# Side chains at a minibinder interface with a DUF1697 protein

The target was a DUF1697 domain-containing protein from Alphaproteobacteria.

Target sequence: MTIYVALLRGVNVGGTNRLPMKNWRESLETQGFAKVRTYIQSGNAVFESDKAAESLPDLITADIGARFGFTPVCHVLSLDQVRAARQACTFVPEGEGAHKQVHLMFLKGGIKAYDPDGLAALATQGEQFHMGKGVFYLYTPQGFGKSVVAEKLPRFLKAEMTARNLRTVDSLIELALG

Starting binder sequence: GSEDEDQKDEQRFQKALAKLLKEFKSGKITAEQFVKKVKEASGDYAYIRLALLDLAKKYPDIGKEVEKRML

Computed backbone of the complex, before any changes:
């Protein structure tokens, strides 16, 4: 049994791709995943399975398609991979709400193109970033919403990205360990 | 606690996004206005802003604006 974290992209977005977390948890349980727990509405689940990680995204998205009528991007990592990604994060945000200033961009399917110098040229608000193993780290000390680096990231990093802020990552690790 | 705060923030953003998408689908706002307002409403929630990449596949006018601004 391996502990997995599943991250969905584009669920419960403005009334589109509706996926009530209770219903998703029940669907995962029906598929035979053990100890299923979900966290907040952005599409985070923790569960145990004997299946190989590579098979899980397609299994999960096919079931969502059959039951809910859409197929979101799904990224599955082992708990060990999530903990390693968290440990490699060098950004230590300080102050109230600072956890929202650090984002982990989990990368599915590899990197098609990456121009770090072009991206760094846009960092006019103290933004910092680095590429880790399968995760891109972005620190926006003046806010993600105002950042041109954050806005233009898909132009300079061609990959399937699923973003979570630091508090969400920490909460998922805690949930999985309990 | 912080989990409850995160849930409230997400629910607020989801409701705002639902309103903006309804306005776009009804023609009340343009795709350009929609993308700008989603950027403003998403604040520090990257997963909401990246959902624009998914909406771009469904709505061609949104796709054109996303390509202009983000790609």
């Amino acid at each position: 049994m391996t502990i997995y974290v599943a991250l969905l992209r584009g669920v419960n977005v403005g009334g589109t791709n509706r996926l009530p977390m209770k219903n998703w948890r029940e669907s995962l349980e029906t598929q035979g995943f053990a100890k299923v727990r979900t966290y907040i509405q952005s599409g985070n689940a923790v569960f145990e399975s004997d299946k190989a990680a590579e098979s899980l995204p397609d299994l999960i998205t096919a079931d969502i398609g059959a039951r809910f009528g859409f197929t979101p991007v799904c990224h599955v990592l082992s708990l060990d991979q999530v903990r390693a990604a968290r440990q490699a994060c060098t950004f230590v945000p300080e102050g109230e709400g600072a956890h929202k200033q650090v984002h982990l961009m989990f990368l599915k399917g590899g990197i098609k193109a990456y121009d770090p110098d072009g991206l760094a040229a846009l960092a006019t608000q103290g933004e910092q970033f680095h590429m880790g193993k399968g995760v891109f780290y972005l620190y926006t000390p003046q806010g993600f919403g105002k950042s041109v680096v954050a806005e233009k990231l898909p132009r300079f990093l061609k990959a399937e990205m699923t973003a979570r802020n630091l508090r969400t990552v920490d909460s998922l690790i805690e949930l999985a360990l309990g | 606690g912080s989990e409850d705060e995160d849930q409230k923030d997400e629910q607020r953003f989801q409701k705002a996004l639902a309103k903006l998408l309804k306005e776009f689908k009804s023609g009340k706002i343009t795709a350009e206005q929609f993308v700008k307002k989603v950027k403003e409403a998403s604040g520090d929630y990257a997963y909401i802003r990246l959902a624009l990449l998914d909406l771009a596949k469904k709505y061609p006018d949104i796709g054109k604006e996303v390509e202009k601004r983000m790609l």

Binding was never measured; every structure and outcome here is a computed prediction.

## The central loop and its neighbouring helices

The first design changed D to N at position 44 of the binder. This loop aspartate lay against target K100 and F144 and hydrogen bonded to H103 and the F144 backbone. Predicted affinity fell sharply, leaving the start as the incumbent, or best design so far. No reliable pose emerged, but because asparagine is similar in size, the lost negative charge probably mattered.

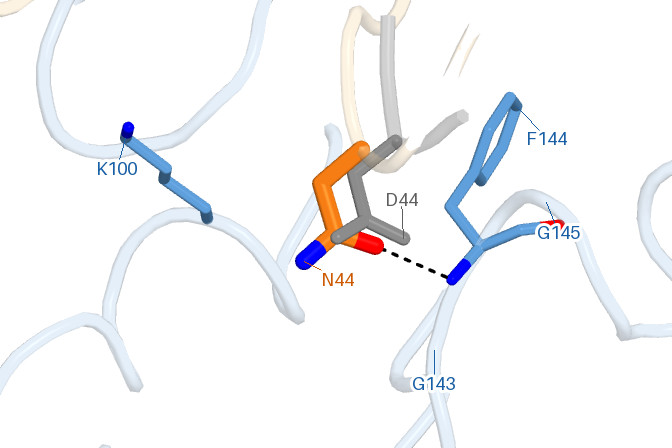
D to N at position 44, with the old side chain gray, the new one orange, and target K100, G143, F144 and G145 blue. Only one of the repeated predictions is pictured each time, with dashes for its possible hydrogen bonds; the text follows the consensus of the predictions, so the two can differ.

In helix 1, E to I at position 3 came with L to N at position 21. E3 rested on target Y39, while L21 only grazed G14 and T16. The pair ranked far lower. Its placement was uncertain, and neither mutation could be blamed separately.

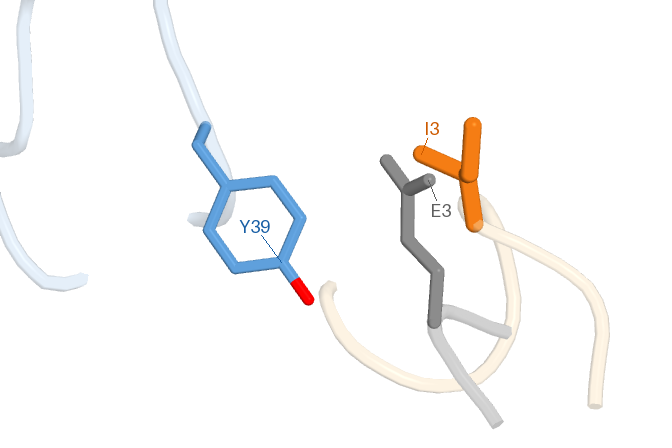
E to I at position 3, overlaid on the earlier pose beside target Y39.

D to Q at position 54 replaced a helix 3 residue that formed a salt bridge with target R9. Predicted affinity dropped steeply. With no dependable pose, the cause remained open: the mutation both removed a charge and lengthened the side chain.

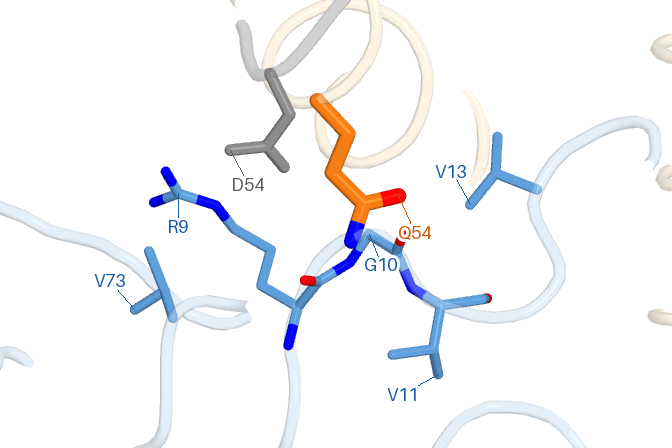
D to Q at position 54, overlaid on the earlier pose near target R9, G10, V11 and V13.

In helix 4, R to S at position 69 altered a residue whose backbone hydrogen bonded to target K152. The design ranked lower and could not be placed with confidence. Serine offers the same backbone, so that contact did not explain the loss.

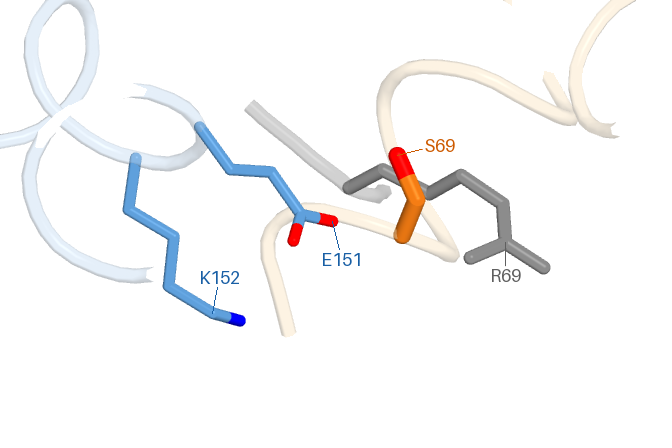
R to S at position 69, near target E151 and K152.

L to R at position 17 changed a helix 1 leucine that sat against target V13 and G14. This ranked far below the incumbent. The binding mode was unresolved, but a long, charged side chain may have suited that small nonpolar patch poorly.

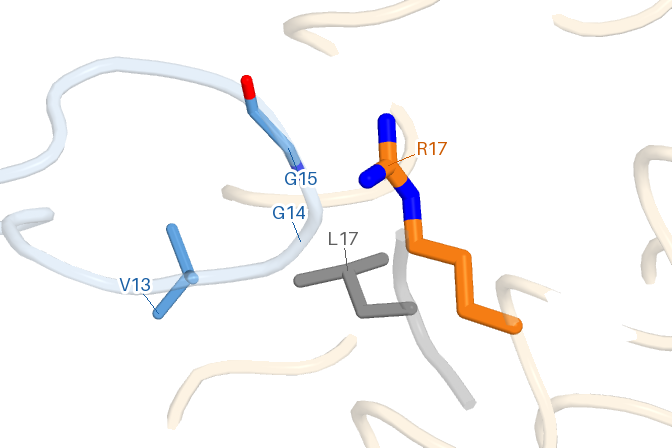
L to R at position 17, beside target V13, G14 and G15.

The next design combined R to I at position 49 with R to G at position 69. R49, in helix 3, leaned on target F144, and R69 made the backbone bond to target K152. Predicted affinity fell a long way, and no clear pose formed. Glycine can destabilize a helix, though either mutation could have been responsible.

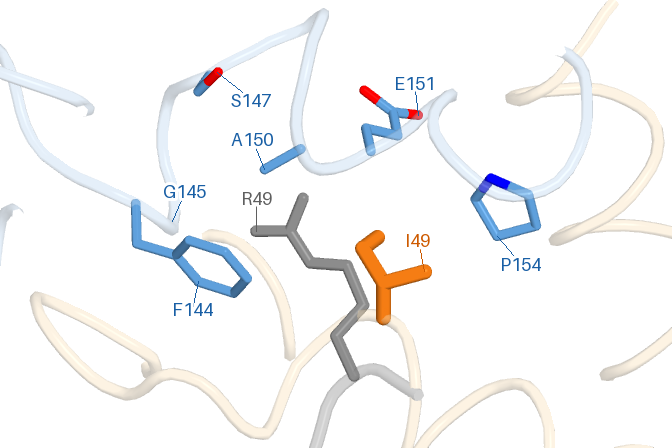
R to I at position 49, near target F144, G145, A150 and E151.

L to W at position 50 was paired with L to F at position 71. L50, in helix 3, touched target M161, and the terminal L71 touched target P154. The design ranked much lower. Its contacts could not be trusted; one or both larger rings may have been too bulky.

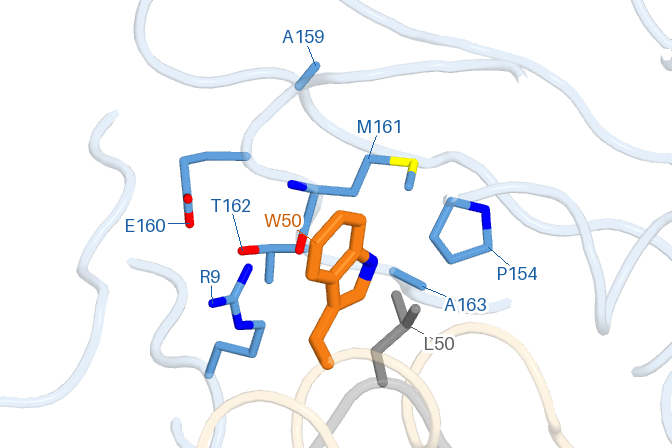
L to W at position 50, overlaid on the earlier pose near target P154, M161 and A163.

R to N at position 49 and D to T at position 54 together replaced residues contacting target F144 and R9, respectively. Predicted affinity was about unchanged, so the start remained the incumbent. N49 hydrogen bonded to the backbone of target A150, while T54 merely brushed G10, T16 and N17. The R9 salt bridge thus seemed dispensable, at least alongside N49.

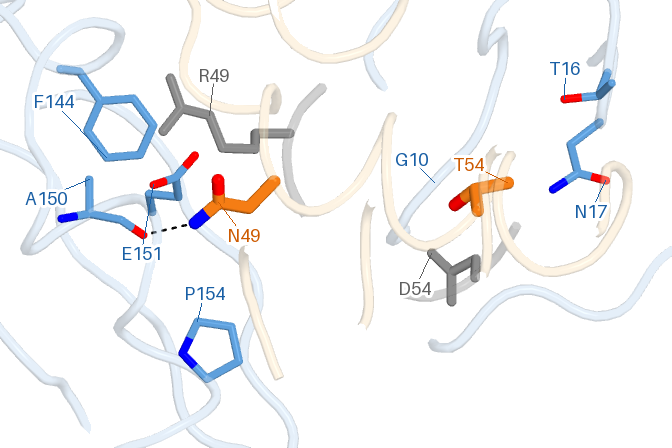
R to N at position 49 and D to T at position 54, with target G10, T16, N17, F144 and A150.

## Helix 1 and the loop near target K100

E to F at position 10 changed a glutamate that lay on target I40 and hydrogen bonded to Q41 and S42. Predicted affinity rose, and this design became the incumbent. F10 packed against target N12, Q41 and S42, and binder Q7 gained contacts with Q41, although Q14 lost its bonds to the target's V13 and G14 backbone. A flat ring probably covered these polar loops without the cost of stripping water from a charged group.

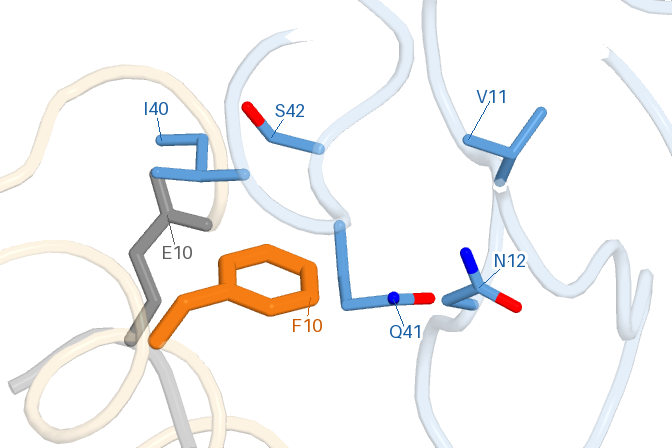
E to F at position 10, among target N12, I40, Q41 and S42.

With F10 in place, Y to N at position 45 altered a loop residue that now only skimmed target K100 and N165. The design ranked higher and was carried forward. N45 itself scarcely reached target F144. Elsewhere, binder E3 and F13 gained packing on target I40 and V13, while binder D6 lost its bonds to Y39 and R167. The contacts gave no clear explanation, though asparagine may have suited the loop's turn.

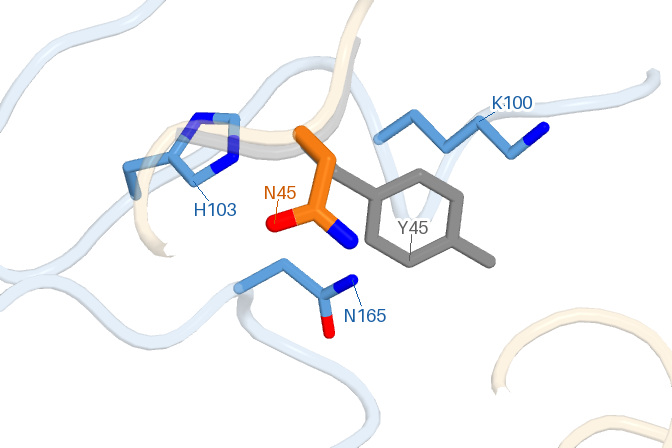
Y to N at position 45, near target K100, H103 and N165.

Q to S at position 14 shortened a helix 1 residue that touched target V13 and hydrogen bonded to the N12 backbone. It ranked about level with the incumbent and was not kept. S14 bonded to the backbones of target N12 and G14, suggesting that a small polar group could also serve this loop.

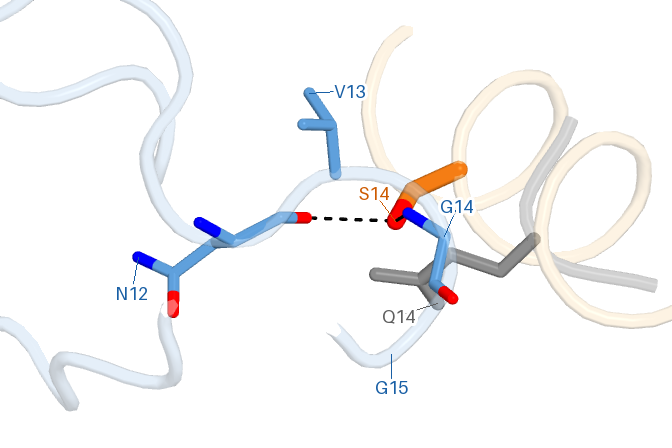
Q to S at position 14, beside target N12, V13 and G14.

Q to S at position 14 was then combined with Q to E at position 7, where glutamine had hydrogen bonded to target Q41. Predicted affinity held steady, and the incumbent stayed. S14 made the same bonds as before, and E7 lay against target I40 and Q41, bonding to the Q41 backbone. Packing lost elsewhere may have offset these gains.

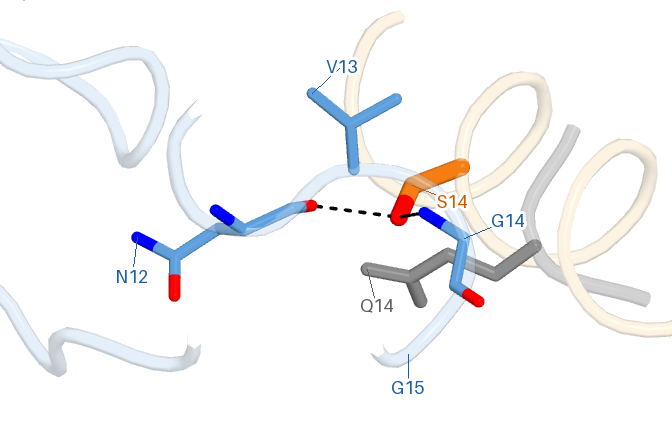
Q to S at position 14 in the paired design, with target N12 through G15.

L to T at position 17 replaced the leucine resting on target G14. The ranking hardly moved, and leucine was retained. T17 hydrogen bonded to the G14 backbone. Unlike arginine, compact and neutral threonine apparently fitted, trading packing for a polar contact.

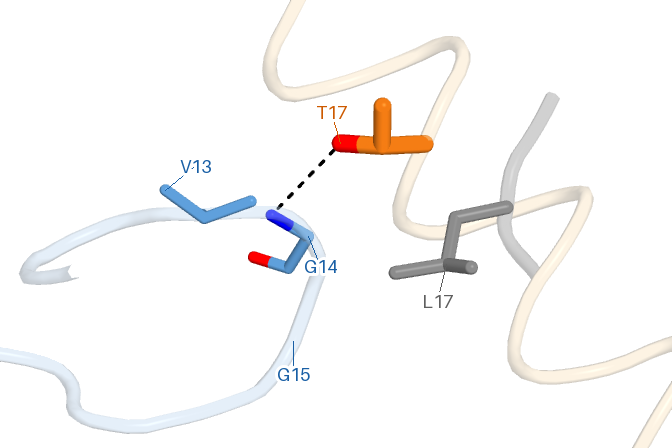
L to T at position 17, beside target V13, G14 and G15.

## Around helices 3 and 4

M to Y at position 70 changed a helix 4 residue whose backbone bonded to that of target R155. Predicted affinity fell. Y70 leaned on target E151 but lacked the backbone bond, perhaps because accommodating the ring and its hydroxyl shifted the helix end.

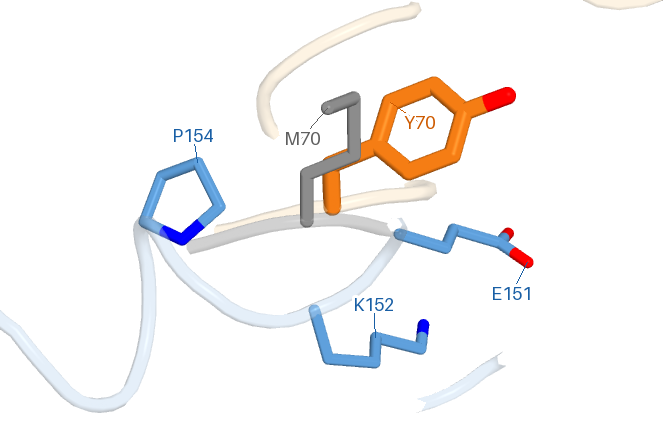
M to Y at position 70, near target E151, K152 and P154.

In helix 3, I to Y at position 48 accompanied L to F at position 50. I48 had little contact with target V13, and L50 sat on target M161. This design ranked higher and became the incumbent. Y48 had no consistent target contact, whereas F50 nestled against target M105, P154 and A163. Better filling of this hydrophobic patch was the likeliest reason, though neither mutation was tested alone. The earlier tryptophan may have exceeded the space available.

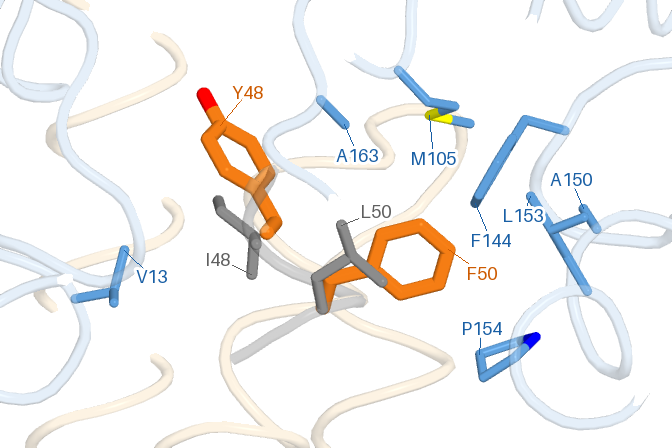
L to F at position 50 and I to Y at position 48, with target V13, M105, P154 and A163.

Y to F at position 47 removed a hydroxyl. Y47 packed among target R9, V13, S42 and R164 and hydrogen bonded to the backbones of G10, V11 and S42. Predicted affinity stayed about the same, and tyrosine remained. F47 still touched S42 and R164, so the ring may have mattered more than the hydrogen bonds, which must compete with water.

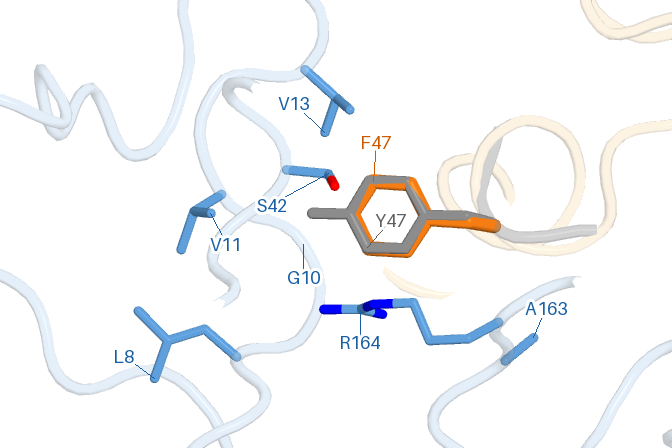
Y to F at position 47, among target G10, V11, V13, S42 and R164.

D to F at position 6, in helix 1, came with L to H at position 55, in helix 3. D6 touched target I40 and formed a salt bridge with R167; L55 had no lasting target contact. The design ranked far lower. F6 lay on target I40 and Q41, H55 reached G14, and binder F10 lost its packing on S42. The missing salt bridge seemed an incomplete explanation, since the design introducing N45 had also lost it. Crowding near F10 or the change at position 55 could have contributed.

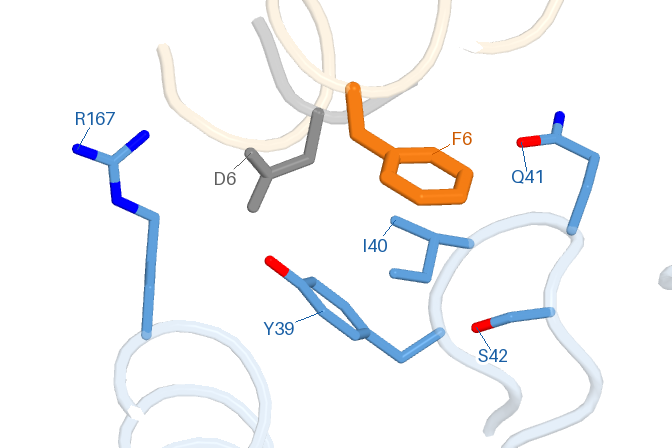
D to F at position 6, near target Y39, I40, Q41 and R167.

M to F at position 70 again altered the residue bonded to the backbone of target R155. It ranked alongside the incumbent and was not adopted. Like tyrosine, F70 touched target E151, but it preserved the backbone bond, which may explain why it was tolerated.

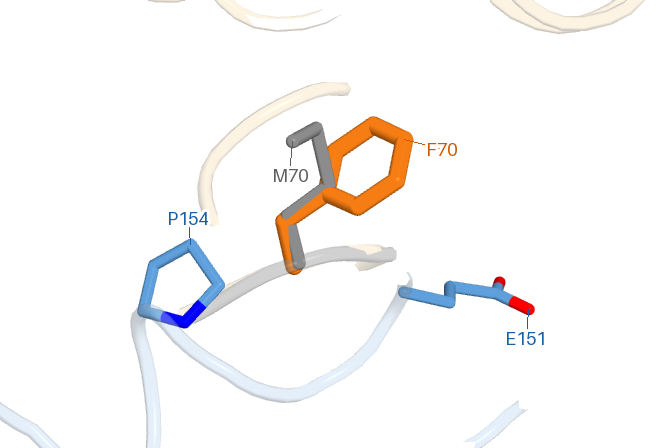
M to F at position 70, beside target E151 and P154.

## The whole interface

The best design carried E to F at position 10, Y to N at position 45, I to Y at position 48 and L to F at position 50. It ranked far higher than the start, with a confidently predicted interface.

Final binder sequence: GSEDEDQKDFQRFQKALAKLLKEFKSGKITAEQFVKKVKEASGDNAYYRFALLDLAKKYPDIGKEVEKRML

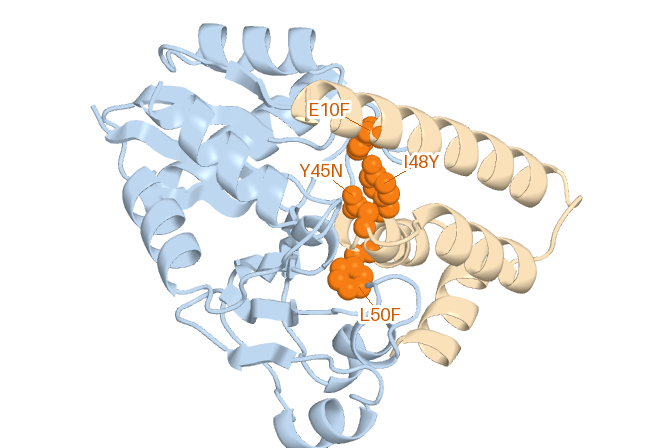
The final complex, with the target pale blue, the binder pale orange and side chains that differ from the start as orange spheres.

The predictions favored aromatic rings at three binder positions: phenylalanine at 10 against target N12, Q41 and S42; tyrosine or phenylalanine at 47 against S42 and R164; and phenylalanine at 50, tested only with Y48, against M105, P154 and A163. In the binder's central loop, they favored aspartate at 44, beside the target's F144 and G145 backbone, and asparagine at 45. In helix 4, they preferred arginine at 69 and a residue at 70, methionine or phenylalanine, that kept the backbone bond to target R155.

Binder position 14 accepted glutamine or serine, and 17 accepted leucine or threonine. The predictions argued against arginine at 17, asparagine at 44, glutamine at 54, serine at 69 and tyrosine at 70. Tryptophan at 50 and phenylalanine at 6 also looked risky, although each was judged only alongside another mutation.